# Reshaping a minibinder for adenine phosphoribosyltransferase

The target was adenine phosphoribosyltransferase from *Bacillus mycoides*: MDFKQHIAIVPDYPKEGIVFKDITPLMNDGKAYKAATDAIVEYANKRDIDVVVGPEARGFIIGCPVSYALEVGFAPVRKLGKLPREVITVDYGKEYGTDVLTIHKDAIKPGQRVLITDDLLATGGTIEATIKLVEELGGVVAGIAFLVELTYLDGRKMLDGYDVLVLEKY

The starting minibinder, and first template, was: NEMPEILLRRQALAYDYFRAMETAPEDGVPVIDPSGELNPKSEAGRAMIRLDELVARQKYLESQ

A model of the two together, with the target as the first chain:
């Protein structure tokens, strides 16, 4: 399927001169959303996935239907302070400050094979941090799936050595 | 010159801002403070402040 027909191009959002890619129409089209989910499930079925991990919020939207179809669990990654119970944390730097992401300490058992999902690969900071959380728990990142890659932001460089699925590229 | 990098960083910051707005805590720091200014205590606020700085830099370079 050509998923670009379901991705809105929003000029001048959030500021003049930005060309924003919005995946909301894809999620709101039942056939397109199913087709995207099925493509990720097919990818995951070849990789012996034990658990799906996704960062908030759109990583949940992508990962939860995949987790359901695979009959495996889903573990969320959220900003510091948003998960109850014991977590592990990761810091990563951005030009406007440091961000902190967390996962439950018991989310992944050592040796479990993990699929990481998110909607869009931009600069790769969020996915890099998510990988670190998974690997700190002893998980094996067996695959990473995105709906969209913004190739001009070169986030793929953060993923050298990982297996990556991308459904659409800009 | 630095213009191509500024243009790419602006796009990246827009997506950072969007994700930060989406993931803000329910009882977290507001993006706009009570005075109506972007709040540097907010992650989304910091991303937009930085984006605004790059827009200003771009406009300066275009005027040279």
């Amino acid at each position: 399927m050509d998923f670009k027909q379901h991705i809105a191009i929003v000029p001048d959002y959030p500021k003049e001169g930005i060309v924003f890619k919005d995946i909301t129409p894809l999620m709101n089209d039942g056939k397109a959303y199913k087709a995207a989910t099925d493509a990720i499930v097919e990818y995951a079925n070849k990789r012996d996935i034990d658990v799906v991990v996704g960062p908030e919020a759109r990583g949940f939207i992508i990962g939860c239907p995949v987790s359901y179809a695979l009959e495996v669990g889903f573990a969320p990654v959220r900003k510091l302070g948003k998960l109850p119970r014991e977590v592990i944390t990761v810091d990563y730097g951005k030009e406007y400050g440091t961000d902190v992401l967390t996962i439950h300490k018991d989310a992944i058992k050592p040796g479990q094979r993990v699929l990481i999902t998110d909607d869009l690969l931009a600069t790769g900071g969020t996915i890099e941090a998510t990988i670190k959380l998974v690997e700190e728990l002893g998980g094996v990142v067996a695959g990473i799936a995105f709906l969209v890659e913004l190739t001009y932001l070169d986030g793929r460089k953060m993923l050298d050595g990982y297996d990556v699925l991308v459904l659409e590229k800009y | 010159n630095e213009m191509p990098e500024i243009l790419l960083r602006r796009q990246a910051l827009a997506y950072d801002y969007f994700r930060a707005m989406e993931t803000a805590p329910e009882d977290g720091v507001p993006v706009i403070d009570p005075s109506g200014e972007l709040n540097p205590k907010s992650e989304a606020g910091r991303a937009m402040i930085r984006l605004d700085e790059l827009v200003a830099r771009q406009k300066y370079l275009e005027s040279q």

All structures and binding outcomes here were computed predictions, not laboratory measurements.

## The central face of helix 1

The first variant made the change A12L in binder helix 1, where the alanine rested against target L153. It was predicted to be neutral, and the template was kept. The leucine also reached target T123, suggesting room for a larger side chain but little reward for it.

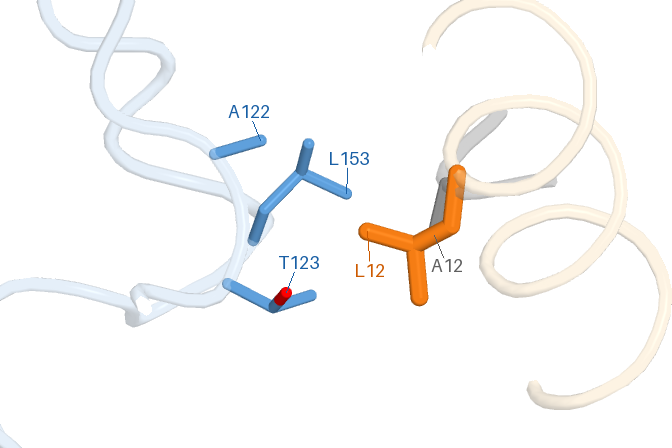
Binder change A12L, with the old side chain in gray, the new one in orange, and target A122, T123 and L153 in blue. Here and below, any dashes link polar atoms that lie close in one sampled model; the description keeps to bonds found in a majority of the models.

Y15M, R19K and D52A came together. Y15 had touched target F20, L120 and L150 and hydrogen-bonded to the K21 backbone. R19 had formed salt bridges with target D118 and D119, and D52, in helix 2, with target K15. The variant ranked far worse. It could not be placed reliably, so the blame could not be divided.

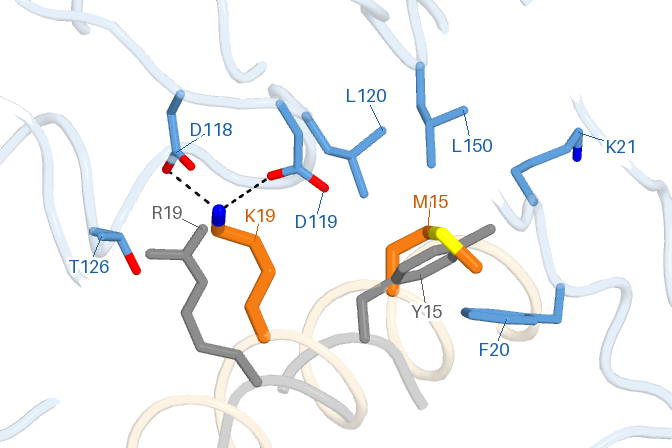
Y15M and R19K near target F20, K21, D118, D119 and L120.

## Helix 2 and the ends of helix 1

L51A shortened a helix 2 leucine that lay against target K15. The change was predicted to be tolerated but was not adopted. The alanine made no lasting target contact, so the leucine's probably mattered little.

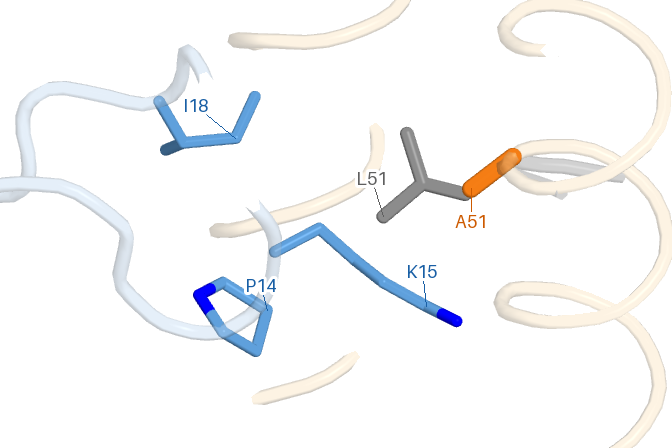
L51A beside target P14, K15 and I18.

Next came L8F, E22Q and L51K. The leucines had touched target Y152 and K15, respectively, while E22 paired with target R58. This set was predicted to destabilize the complex severely. Its binding geometry was uncertain, though losing the charge opposite the arginine may have contributed.

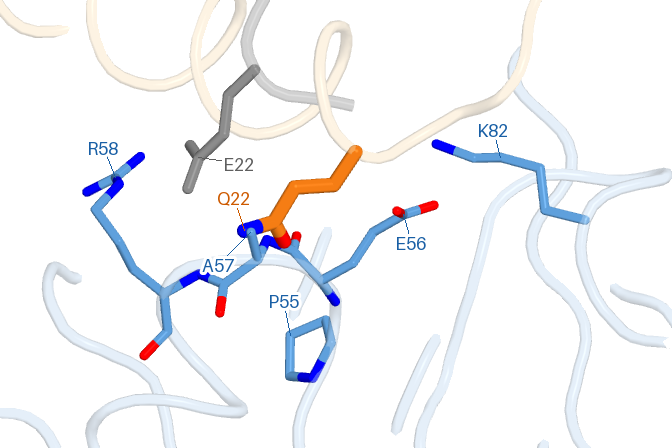
E22Q near target E56, A57 and R58, with the variant superimposed on the template's pose.

R9E and E43H altered residues that formed salt bridges with target E95 and K79, respectively, and L51A again trimmed the contact with target K15. The variant ranked worse, with no dependable placement. Since L51A alone was tolerated, suspicion fell on the charge changes, one of which could set two glutamates face to face.

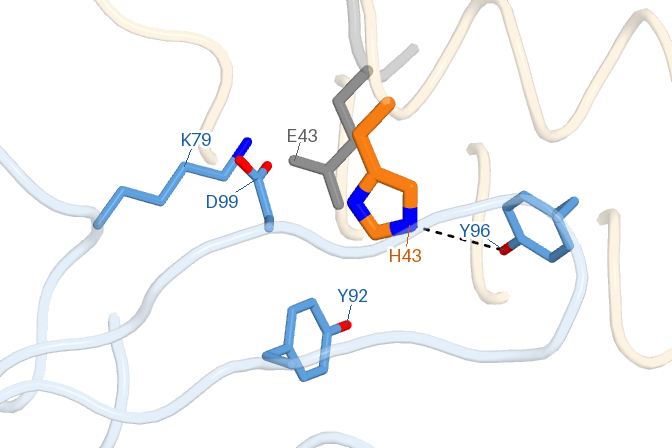
E43H among target K79, Y92, Y96 and D99.

## Along helix 1

Y15L, Y17G and F18M replaced three aromatic residues: Y15 beside target F20, L120 and L150, Y17 on target P14, and F18 against target F20 and R58. The combination was predicted to be deleterious. No trustworthy contacts emerged, but lost ring packing and glycine's tendency to loosen helices were plausible causes.

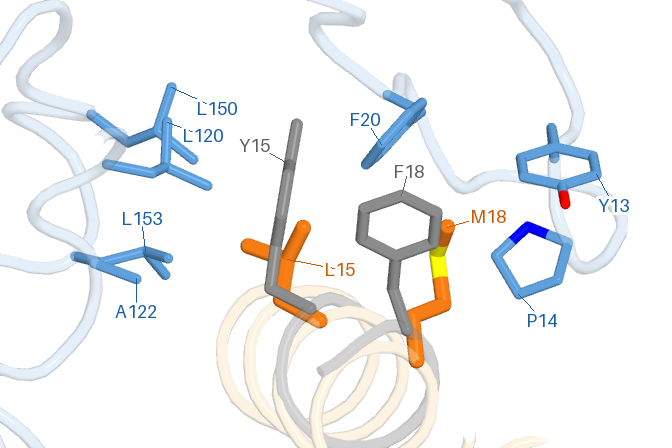
Y15L and F18M near target P14, F20, L120 and L150.

E22D shortened the acid that met target A57 and R58. Predicted to be neutral, it left the template unchanged. Aspartate gave up the packing and a backbone hydrogen bond but kept the salt bridge, suggesting that charge mattered more than length.

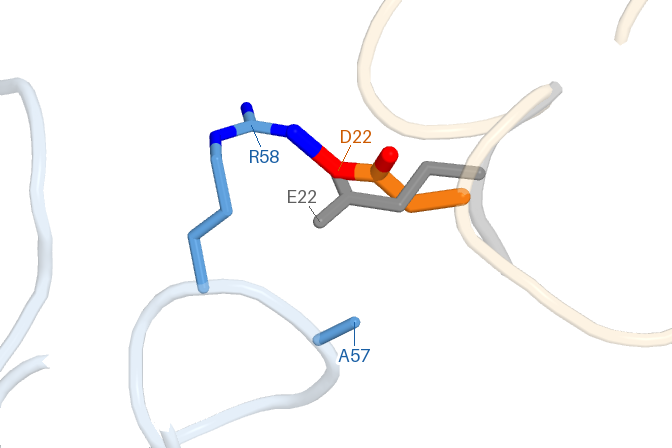
E22D beside target A57 and R58.

T23I replaced a threonine that touched target E56 and hydrogen-bonded to target K79 and K82. The variant ranked level with the template and was set aside. Isoleucine leaned on target E56 and K79 without those bonds, which were apparently dispensable or offset by packing.

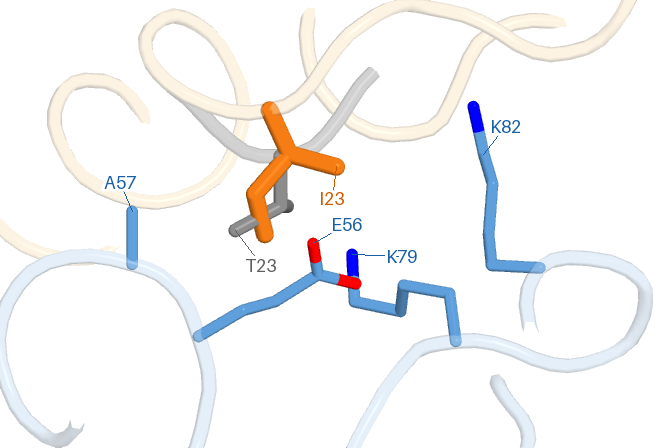
T23I among target E56, A57, K79 and K82.

Q11D changed a glutamine that hydrogen-bonded to the target backbone at G17 and V19 and touched target I18 and Y152. It was predicted to be highly advantageous, and this variant became the template. Aspartate traded the backbone bonds for a hydrogen bond to target Y152. Elsewhere, binder R10 moved its backbone bond from target E16 to G17, binder L51 reached target I18, and binder K59 paired with target E16. The short carboxylate probably suited the tyrosine hydroxyl and may have let the neighboring target loop settle differently.

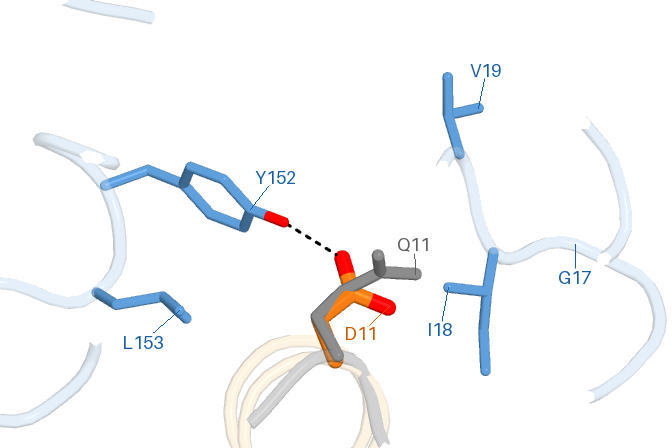
Q11D with target G17, I18, V19 and Y152.

Y15V, Y17V and P25D followed. Y15 had occupied the target patch of F20, L120 and L150, Y17 had met target P14, and P25, in a loop, had only grazed target K82. The variant ranked worse. V15 touched target L120 and A122 but lost F20, L150 and the K21 backbone bond, while V17 had no stable partner. Valine was probably too short, and it also favors helices poorly.

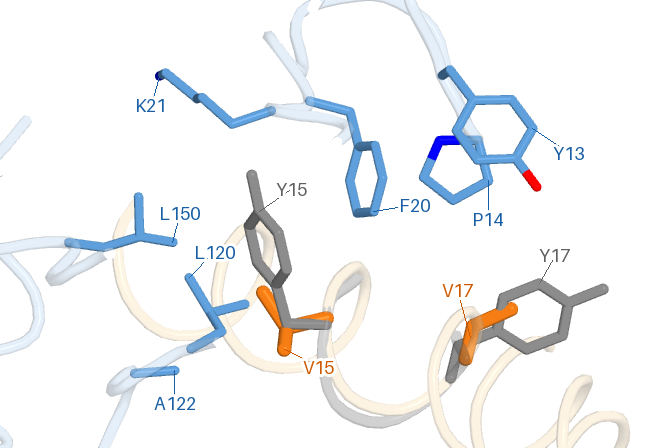
Y15V and Y17V near target P14, F20, L120 and A122.

R10M, E22D and T23S changed the residues facing target G17 and I18, A57 and R58, and E56, K79 and K82, respectively. Together they were predicted to be tolerated, and the template stood. M10 retained target I18, D22 still paired with target R58, and S23 made only glancing contact. The acid again seemed sufficient, and the other two side chains replaceable.

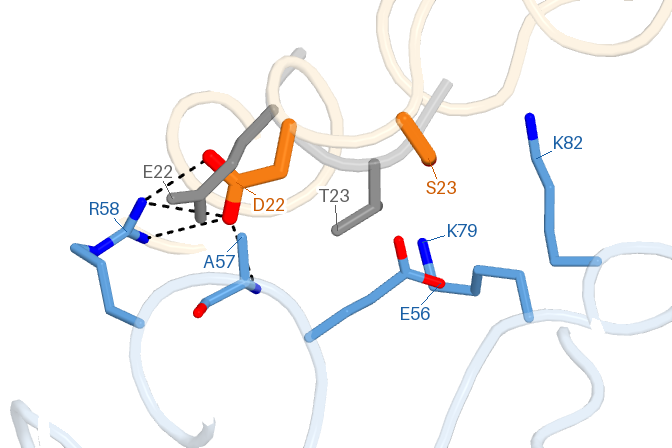
E22D and T23S near target E56, A57, R58 and K79.

Another variant combined L8M, L13M and Y15L. L8 had rested on target Y152, L13 on target E95 and Y96, and Y15 in its hydrophobic patch. The changes were predicted to be damaging. M8 shifted to target L153, M13 kept its partners, and L15 held target F20 and L120 but lost L150 and the K21 bond. Every replacement of Y15 had accompanied a decline, implicating its reach and hydroxyl, although none was tested alone.

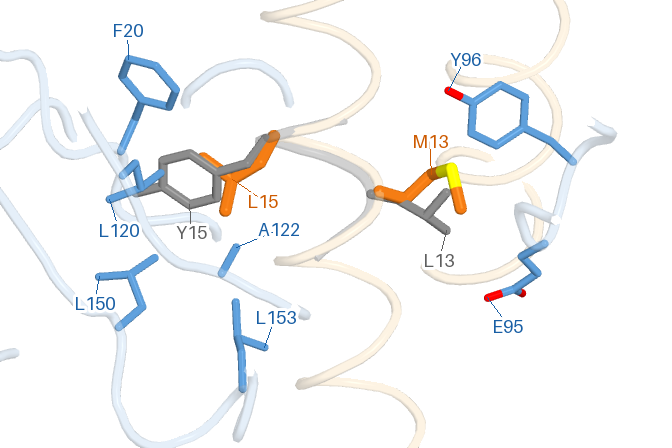
Y15L and L13M with target F20, E95, Y96, L120 and L150.

## Polar contacts across both helices

R10L, D11P and R50M altered the residues engaging target G17 and I18, Y152, and E95, respectively. The variant ranked far below the template and had no well-defined binding mode. Proline could have both distorted helix 1 and removed the bond to target Y152, though losing the R50 salt bridge may also have counted.

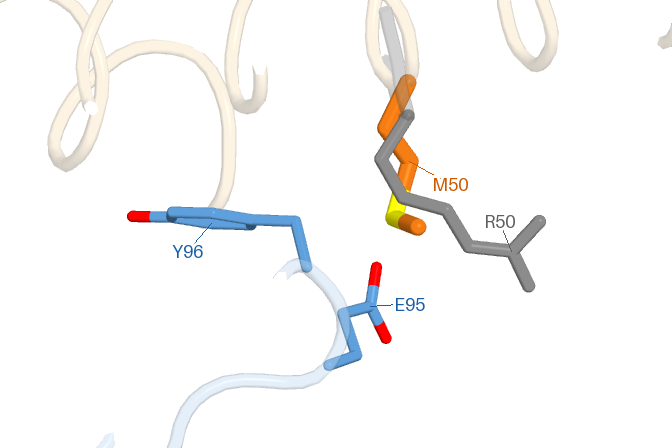
R50M beside target E95 and Y96.

A12G, A24L and E43K were tried together. A12 had merely brushed target T123 and L153, and A24 target K82, while E43 paired with target K79 close to the like-charged D99. The set was predicted to destabilize the complex. K43 formed a salt bridge with target D99, L24 gained a backbone hydrogen bond to target K82, and G12 remained marginal. These gains did not explain the result; glycine's flexibility or the lost pairing with target K79 might.

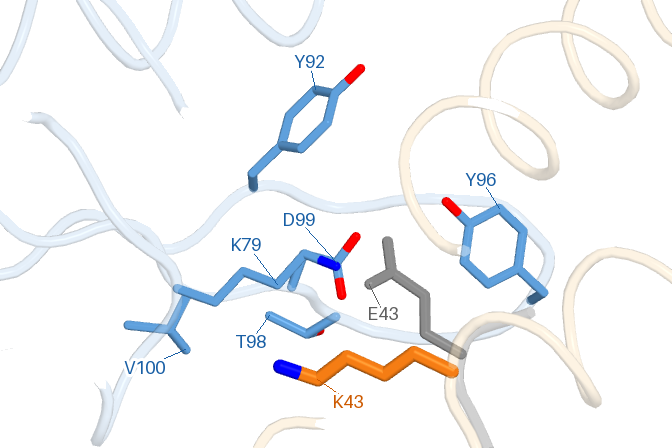
E43K among target K79, Y92, Y96 and D99.

D11M, D16Y and E22M replaced three acids, partners of target Y152, K94 and R58, respectively. They were predicted to be strongly deleterious. The binder's position was unresolved, but exchanging a hydrogen bond and two salt bridges for uncharged bulk was a likely cause.

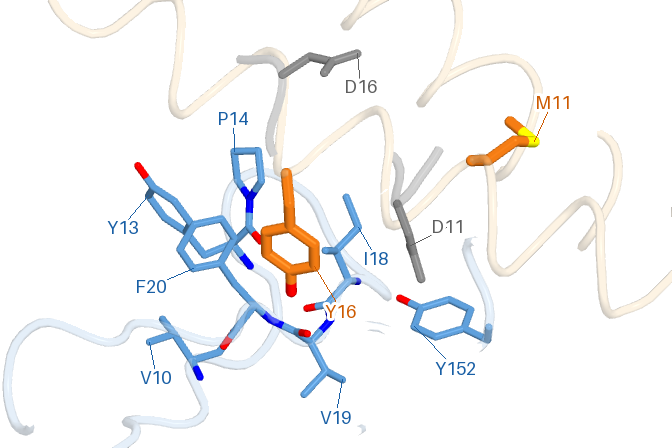
D16Y and D11M, with the variant superimposed on the template's pose and target I18, V19, F20 and Y152 drawn.

F18S, A20E and D52N formed the next set. F18 had touched target F20 and R58, A20 had scarcely reached target K79, and D52 had paired with target K15. The variant was predicted to be beneficial and became the template. S18 still touched target F20, and N52 hydrogen-bonded to target K15. Binder E20 formed salt bridges with target K79 and K94 and a hydrogen bond to Y96, despite the nearby target D99. An acid between two lysines offered a plausible explanation, but no variant isolated it.

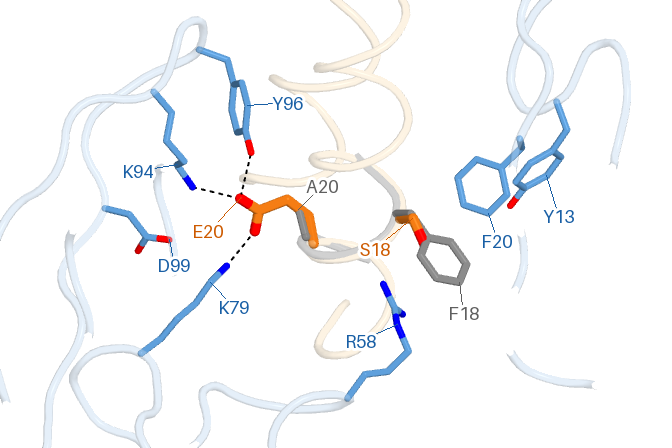
A20E and F18S with target F20, R58, K79, K94 and Y96.

## Beside the target's loops

L54Y changed a helix 2 leucine that only skimmed target E95. The variant ranked much worse. Tyrosine lay against that glutamate and hydrogen-bonded to it, but binder L8 lost target Y152, binder E22 its bond to the target A57 backbone, and binder E26 its salt bridge with target K79. The larger ring may have nudged the whole binder.

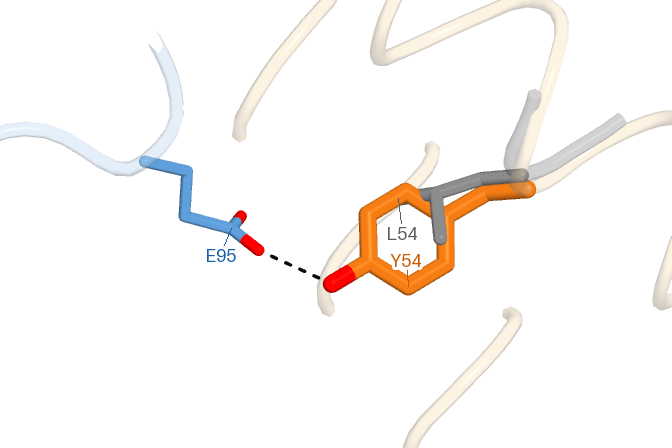
L54Y beside target E95.

A14L enlarged a helix 1 alanine that sat against target P14 and I18. It was predicted to be severely damaging. Leucine kept both contacts and added target F20, yet binder R10 lost target G17, and binder E26 swapped target K79 for R78, approaching the like-charged E56. The extra bulk probably pushed the helix and target loop apart.

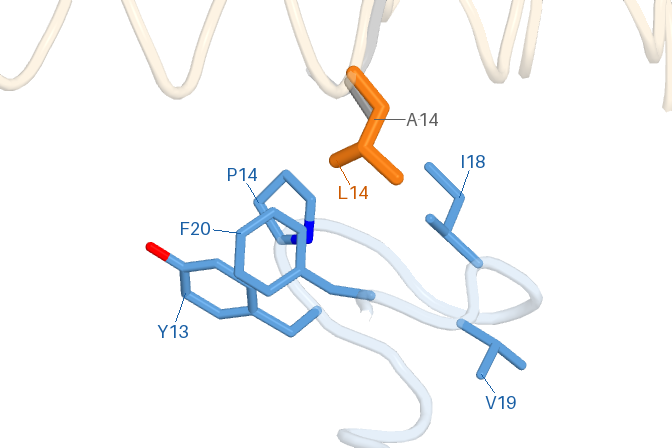
A14L among target P14, I18 and F20.

## The whole interface

The best design carried Q11D, F18S, A20E and D52N, ranked far better than the start, and had a confidently predicted interface: NEMPEILLRRDALAYDYSREMETAPEDGVPVIDPSGELNPKSEAGRAMIRLNELVARQKYLESQ

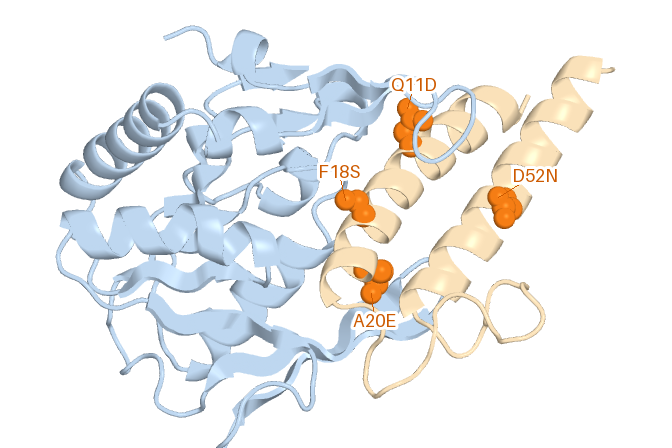
The final complex, with the target in pale blue, the binder in pale orange, and side chains that differ from the start as orange spheres.

The predictions favored an interface carried mainly by binder helix 1. The clearest preferences were aspartate at 11, bonded to target Y152, and a small residue at 14, against target P14 and I18. Combined changes pointed to tyrosine at 15 for the hydrophobic patch, glutamate at 20 between target K79 and K94, and, less certainly, arginine at 19 opposite target D118 and D119. Either acid served at 22, facing target R58.

Binder positions 10, 23 and 51 accepted some substitution, and 12 accepted leucine. The predictions disfavored added bulk at 14 and 54, along with combinations that removed paired charges or put glycine or proline into helix 1.